# Changing a minibinder against a DUF1659 protein

The target was a DUF1659 domain-containing protein from Bacillales.

Target sequence: MTPETTSLQLVFEDGVDELGNPIFYSRRFNNINVEASDDDIQTIASALASLSADALSGATRRNDYSLLPVESD

Starting binder sequence: SEEEAMARALFVFYTKEQLEEIFKTYSKEDLEKAFDLAIDAAEGKASEKEVEEITKGFSKELREFFFVLLVGVKAQ

Co-folded model of the target and the binder:
Amino acid sequence: MTPETTSLQLVFEDGVDELGNPIFYSRRFNNINVEASDDDIQTIASALASLSADALSGATRRNDYSLLPVESD
Amino acid sequence: SEEEAMARALFVFYTKEQLEEIFKTYSKEDLEKAFDLAIDAAEGKASEKEVEEITKGFSKELREFFFVLLVGVKAQ
């Protein structure tokens, strides 16, 4: 089953707070090719992270599937 | 190869149909500028100032296309 949409979310760490907890922020890339392989997306995520001064903490692919593929909603 | 790496990045961000439309929309000259500049920038042969000067004439779409190529070369 092919997703309707795919996005890539990168989570970066920007230091720690006063209690020693990591501070995180995210960057999202919408409109990722739904047919792109996980391996290719991971490779590209690593390259995108290399352009950032902050450490990459996570990379997540999100696929959204339409359960009503016809124009009925 | 740099071509394979760029192709990988292009297919992460674009469908085949979107790429076909880009190749119809832009001249061979503009597309070659984007390809060559991405390679030069990734290899450190073009400064940030040189990249800005060349890309300031690009449409938003062509600048995004160039960025994807650059990411692809850096992903090698």

All structures and binding outcomes described here were predicted by computer, and none was measured.

## 1. A9→G/V71→A

After A9→G/V71→A, the predicted affinity was far lower than that of the starting design, the first incumbent. V71, on the binder's fifth helix, had rested against target I44 and L48, while A9, on its first helix, grazed I44. The variant could not be placed reliably on the target. Both changes removed carbon from a hydrophobic contact, and glycine may also have loosened the helix.

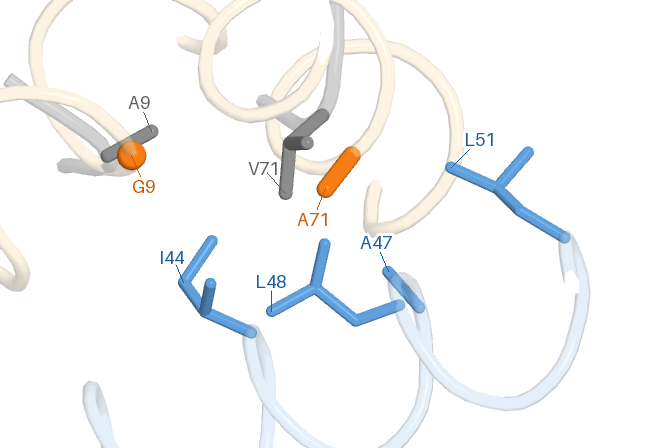
V71→A and A9→G near target I44, A47, L48 and L51, with old side chains gray, new ones orange and target residues blue. These views use one predicted model apiece and draw its polar contacts as dashes; the description keeps to bonds found in a majority of the models.

## 2. F11→M/V12→I/V71→L

For predicted binding, F11→M/V12→I/V71→L was strongly detrimental. Binder V12 had nestled among target I32, D40, I41 and I44, and the backbones of binder F11 and V12 had hydrogen-bonded to target N33. No convincing complex remained. Each valine gained only one carbon, which hinted at a tight fit, although the methionine could have contributed.

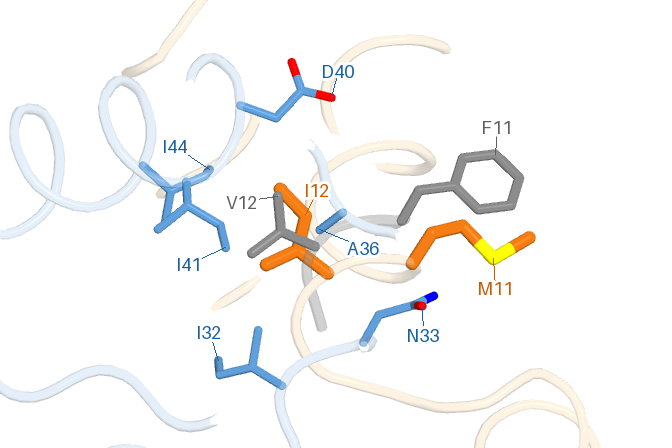
V12→I and F11→M beside target I32, N33, D40, I41 and I44.

## 3. R8→K/T15→Q/F67→M

The R8→K/T15→Q/F67→M variant lost predicted affinity. Lysine preserved the arginine's salt bridge to target D40 but not its packing against T43. Methionine made no lasting contact where the phenylalanine had covered target L48 and L51.

There were gains too: binder Q15 hydrogen-bonded to the target backbone at N31 and I32, whereas threonine had only brushed N33, and binder F13 reached target L48. These apparently did not make up for the lost packing, and the incumbent stayed.

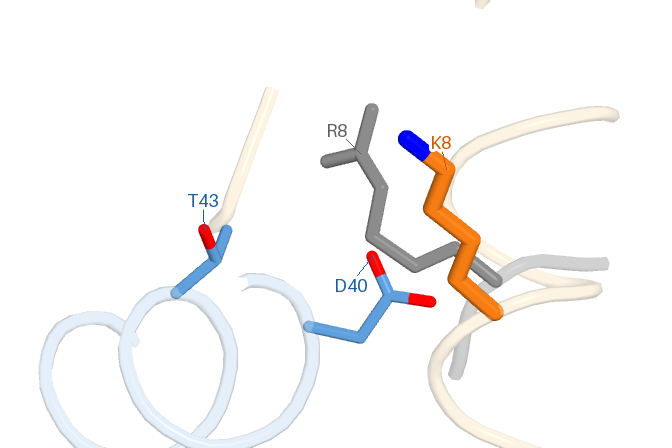
R8→K with target D40 and T43.

## 4. V12→M/V71→A/A75→L

With V12→M/V71→A/A75→L in place, the binder fell far short of the incumbent in the prediction. All three original residues had bordered target I44, the valines firmly and A75 lightly. The variant had no dependable binding mode. Lengthening two side chains while shortening a third plausibly spoiled the fit around the target helix, even though all remained nonpolar.

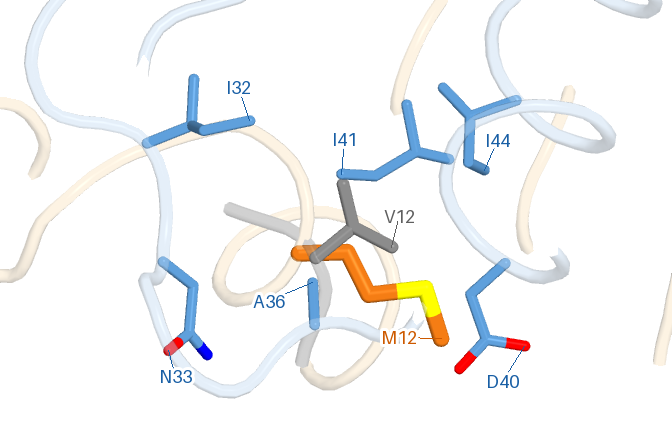
V12→M among target I32, N33, D40, I41 and I44.

## 5. R8→A/K74→T

When the binder carried R8→A/K74→T, its computed affinity fell sharply. Binder R8 had paired with target D40, and binder K74 had leaned on target L51, presumably through its aliphatic stem. The new complex was too uncertain to interpret. Alanine cannot form a salt bridge, and beta-branched threonine is a poor helix former, so either change could have been responsible.

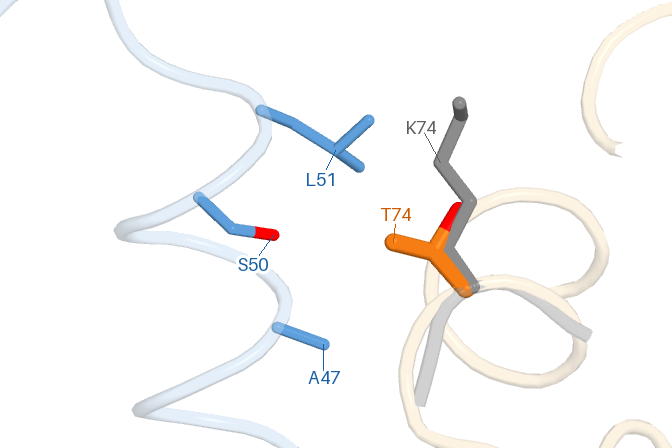
K74→T opposite target A47, S50 and L51.

## 6. F11→S/V12→S/F67→M

After F11→S/V12→S/F67→M, modelled affinity was much lower, and the binder's position became uncertain. Binder V12 and F67 had both occupied nonpolar sites, the former among the target's isoleucines and the latter against its leucines. Serine at 12 would fill less space and bring a hydroxyl into greasy surroundings. F67→M had already lost its contacts in variant 3 and may have added to the cost.

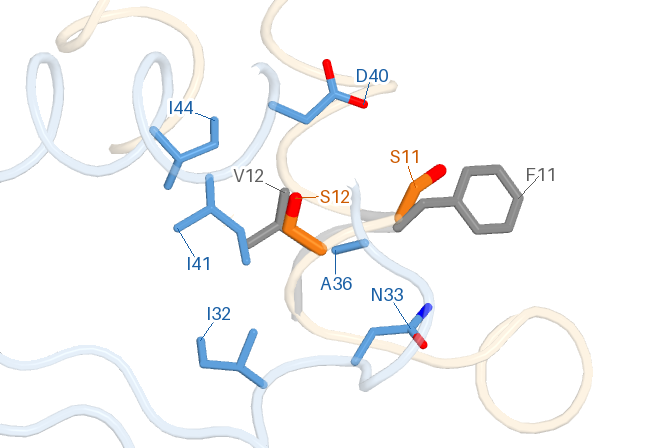
V12→S and F11→S, laid onto the earlier design's pose, near target I32, N33, D40 and I44.

## 7. F13→V/F67→L/A75→I

For binding to the target, F13→V/F67→L/A75→I was predicted to be very harmful. The ring of binder F13 had lain against target I32 and I44, and that of binder F67 against target L48 and L51. No trustworthy arrangement emerged. Smaller aliphatic groups probably covered this surface less well, while isoleucine at 75 may have crowded the target helix.

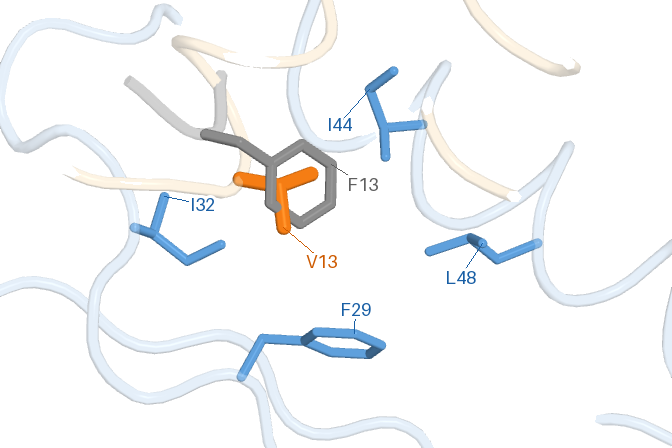
F13→V with target F29, I32, I44 and L48.

## 8. F11→L/Y14→S/T15→H

The F11→L/Y14→S/T15→H variant lost a great deal of predicted affinity and had no well-defined docking position. Binder F11 and Y14 had held target N33 through backbone hydrogen bonds, with binder T15 just touching it. The replacements retain those backbone groups, so the contacts alone did not explain the loss. The end of the first helix and its adjoining loop may have shifted.

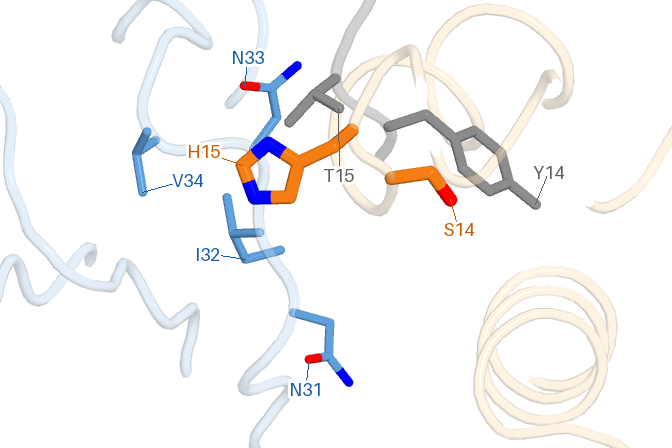
Y14→S and T15→H alongside target N31, I32, N33 and V34.

## 9. L70→I/K74→A

With L70→I/K74→A in place, the binder outperformed the incumbent in predicted binding. L70 had made no persistent contact, but isoleucine there packed against target L51. Alanine at 74 still met L51, so that contact needed neither lysine's length nor its charge. Meanwhile, binder F67 let go of L51, and binder R8 of target T43.

Compact nonpolar side chains seemed to suit this part of the target helix, though neither change was tested alone. Both were carried forward in the new incumbent.

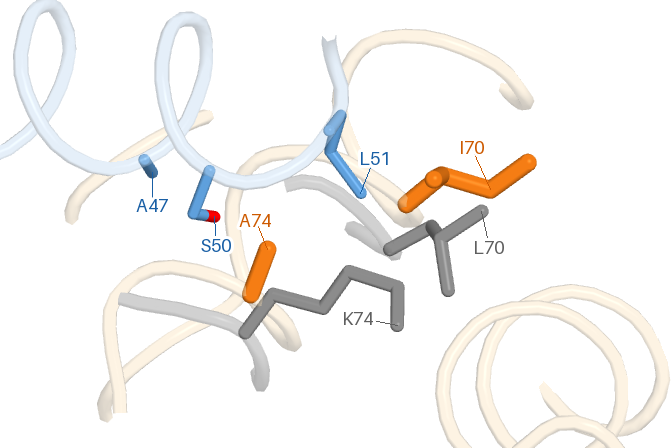
K74→A and L70→I facing target A47, S50 and L51.

## 10. R8→D/F67→Q

Once the binder carried R8→D/F67→Q, its expected affinity dropped far below the new incumbent's. Binder R8 had still bridged to target D40, and binder F67 still lay on target L48. No reliable complex was obtained, but the chemistry suggested two problems: aspartate would face a like charge, and glutamine would offer a polar amide to a leucine.

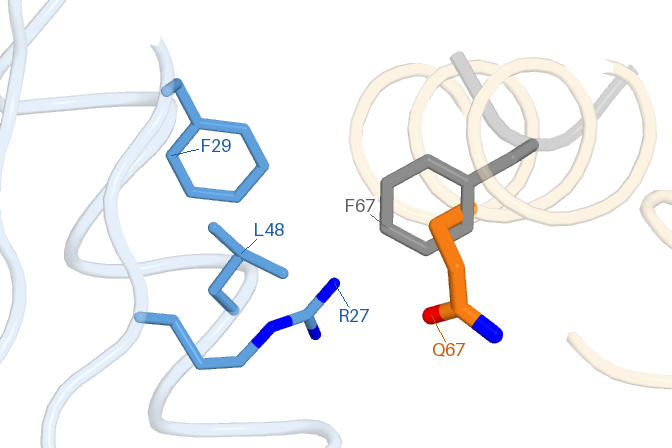
F67→Q near target R27, F29 and L48.

## 11. F11→H/A74→Y/A75→V

After F11→H/A74→Y/A75→V, computed affinity was far lower, with no clear placement of the binder. Binder A74 had sat against target L51, and binder A75 had skimmed target T43, I44 and A47. Larger side chains there might have held the helices apart. Binder F11 had bonded to target N33 through its backbone, and the histidine's effect could not be separated from the rest.

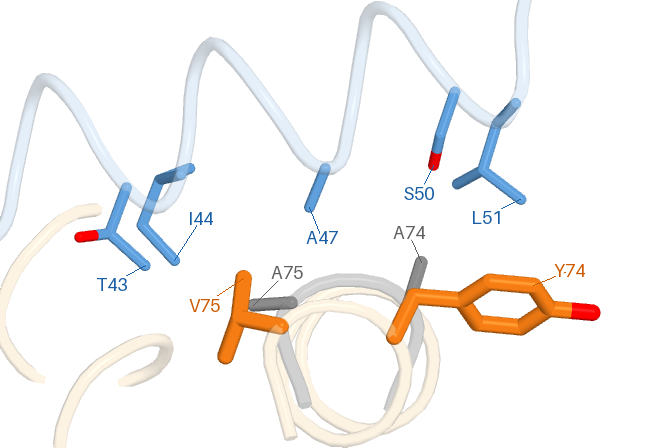
A74→Y and A75→V beside target T43, I44, A47 and L51.

## 12. A9→E/V71→I

For modelled binding, A9→E/V71→I was severely detrimental. Both original residues had faced target I44, and binder V71 also touched target L48. The variant's contacts could not be assigned with confidence. Glutamate probably brought charge to a hydrophobic surface, and isoleucine may have been too large for the valine's place.

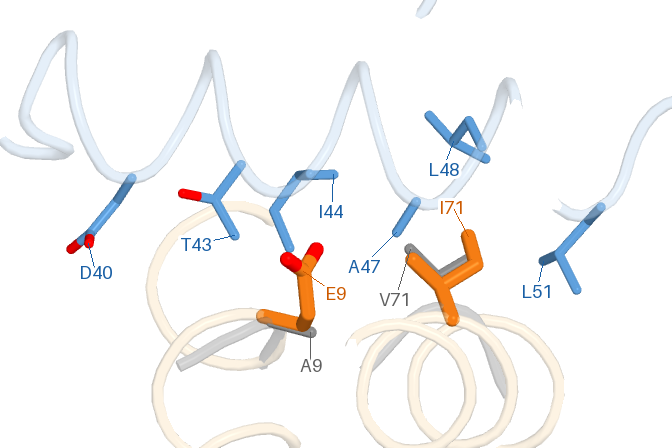
V71→I and A9→E, superposed on the earlier design's pose, with target D40, I44, A47 and L48.

## 13. A9→M/V71→M/A75→L

The A9→M/V71→M/A75→L variant suffered a large loss of predicted affinity. The incumbent had approached target I44 with a valine and two lightly touching alanines at these positions, and enlarging all three left no credible bound structure. As no charge was introduced, crowding seemed the likeliest cause. A light contact need not mean there is room to fill.

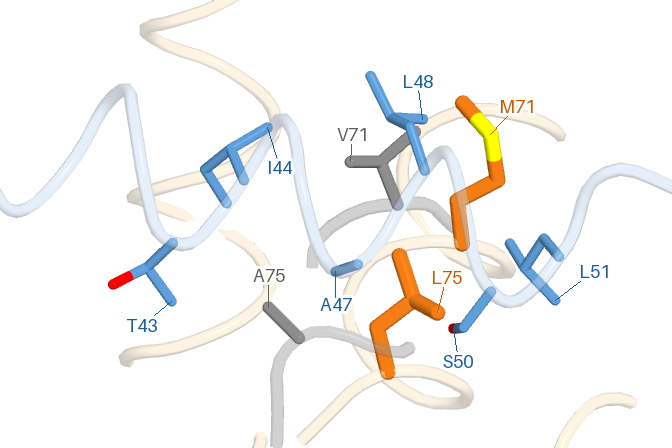
V71→M and A75→L opposite target T43, I44, A47, L48 and L51.

## 14. D36→K/V71→A/A74→K

With D36→K/V71→A/A74→K in place, the binder was predicted to underperform the incumbent by a wide margin, and its orientation was unresolved. Binder D36, on the third helix, had no regular target contact. Lysine at 74, by target L51, had been accommodated in the starting design. That made lost valine packing against target I44 and L48 a reasonable suspect, although the charge reversal could have acted indirectly.

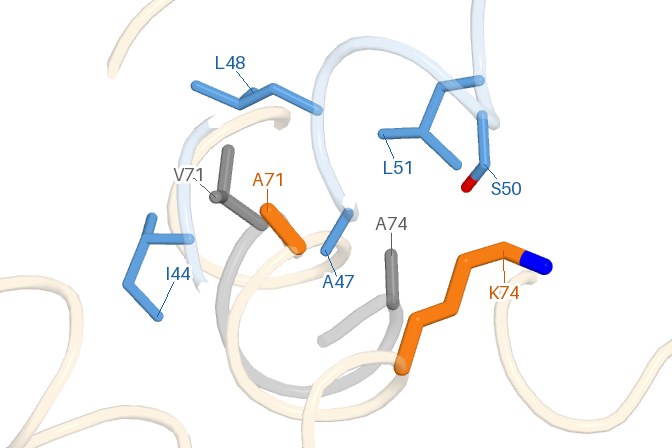
V71→A and A74→K with target I44, A47, L48 and L51.

## 15. A5→G/F11→H/L37→I

When the binder carried A5→G/F11→H/L37→I, its predicted affinity rose. Binder positions 5 and 37 made no sustained target contact before or after, and H11 kept the backbone hydrogen bond to target N33. The gains lay nearby, where binder R8 packed against target T43 and binder V12 against target I41, both contacts also seen in the starting design.

The first helix may have seated itself better, but the contacts did not reveal which change mattered. All three passed into the new incumbent. Histidine's acceptance here also pointed toward the enlarged alanines as the trouble in variant 11.

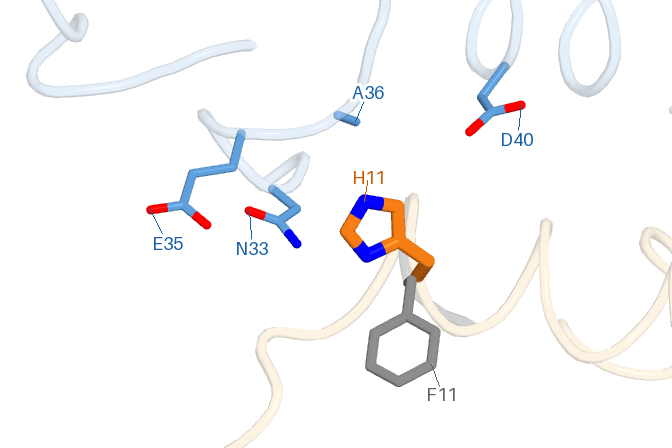
F11→H near target N33, E35, A36 and D40.

## 16. R8→V/A9→Y/A75→L

After R8→V/A9→Y/A75→L, expected affinity was much lower than the new incumbent's. Binder R8 had engaged target D40 and T43, while both alanines lay just within reach of target I44. The variant gave no dependable complex. Valine could not supply the salt bridge, and tyrosine and leucine probably needed more space than was available.

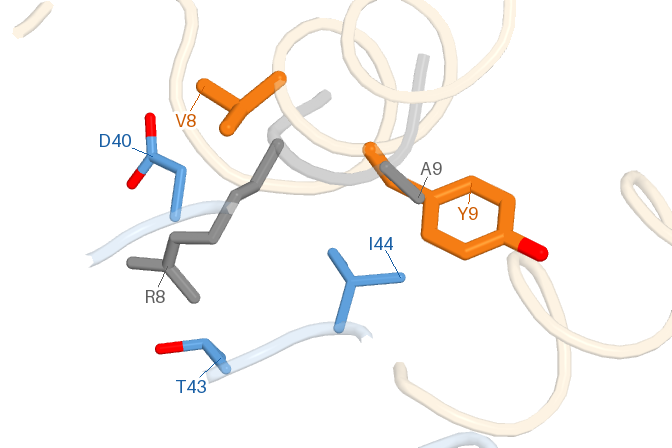
R8→V and A9→Y beside target D40, T43 and I44.

## 17. V12→I/F13→D/I70→L

For predicted binding, V12→I/F13→D/I70→L was highly unfavorable, leaving the bound geometry in doubt. In the incumbent, F13 lay against target F29, I32 and I44, where burying an aspartate would probably be costly. The other changes enlarged binder V12 within the target's isoleucine cluster and removed the isoleucine that had reached target L51, so the cause may have been shared.

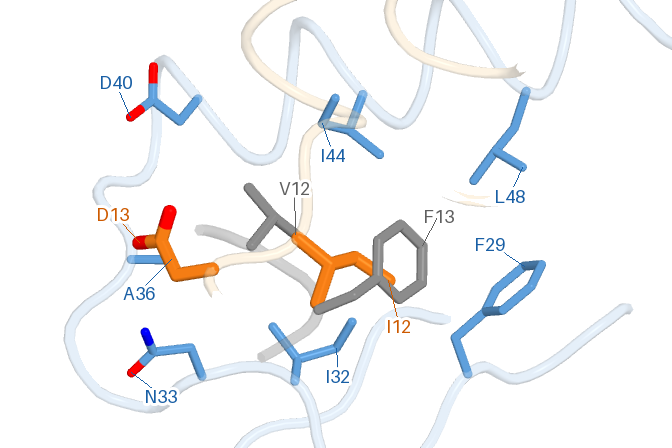
V12→I and F13→D, laid onto the earlier design's pose, among target F29, I32, N33, D40 and I44.

## 18. K45→I/V73→A

The K45→I/V73→A variant lost computed affinity and was not kept. Neither binder position, 45 in a loop or 73 in the fifth helix, touched the target consistently before or after. However, neighboring A74 lost the packing against target A47 that it had in the incumbent. An indirect shift of the fifth helix was one possible explanation.

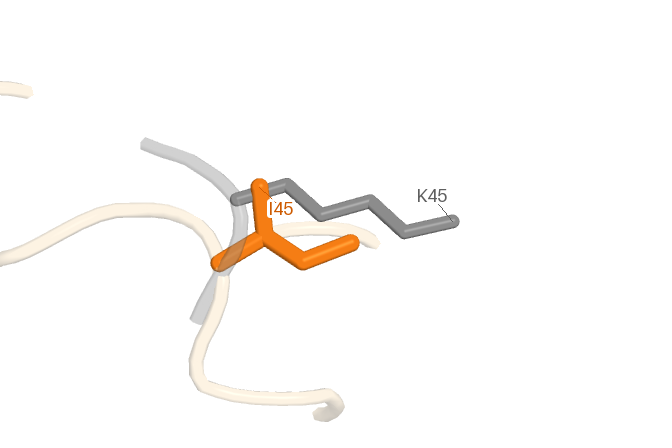
K45→I, with no target residue close enough to be drawn.

## The final design and what the target wants

The best design was variant 15, which carried A5→G/F11→H/L37→I/L70→I/K74→A relative to the start. It was predicted to bind far better than the starting design, and its interface was modelled with confidence.

Final binder sequence: SEEEGMARALHVFYTKEQLEEIFKTYSKEDLEKAFDIAIDAAEGKASEKEVEEITKGFSKELREFFFVLIVGVAAQ

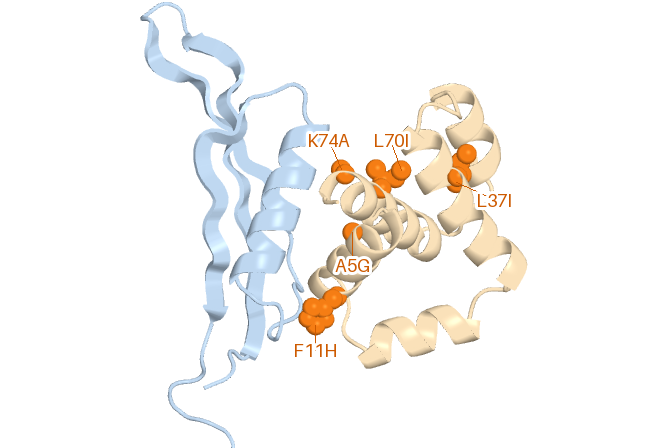
The whole final complex, with the target pale blue, the binder pale orange and side chains that differ from the start as orange spheres.

The predictions favored a closely fitted hydrophobic face built from two binder helices. On the first, compact V12 sat among target I32, D40, I41 and I44, and aromatic F13 covered target F29, I32 and I44. On the fifth, aromatic F67 met target L48, V71 met I44 and L48, branched I70 met L51, and small A74 met A47 and L51.

At the polar edge, they favored arginine at binder position 8, which both paired with target D40 and packed against T43. They also retained backbone hydrogen bonds from binder H11, V12 and Y14 to target N33, a role that either phenylalanine or histidine could fill at position 11.

The predictions argued against resizing binder V12 or V71, enlarging A9 or A75, giving up the rings at 13 and 67, removing the positive charge at 8, or putting polar groups into the hydrophobic face. Because every variant combined several changes, these preferences were inferred from recurring patterns and were not established for any single change.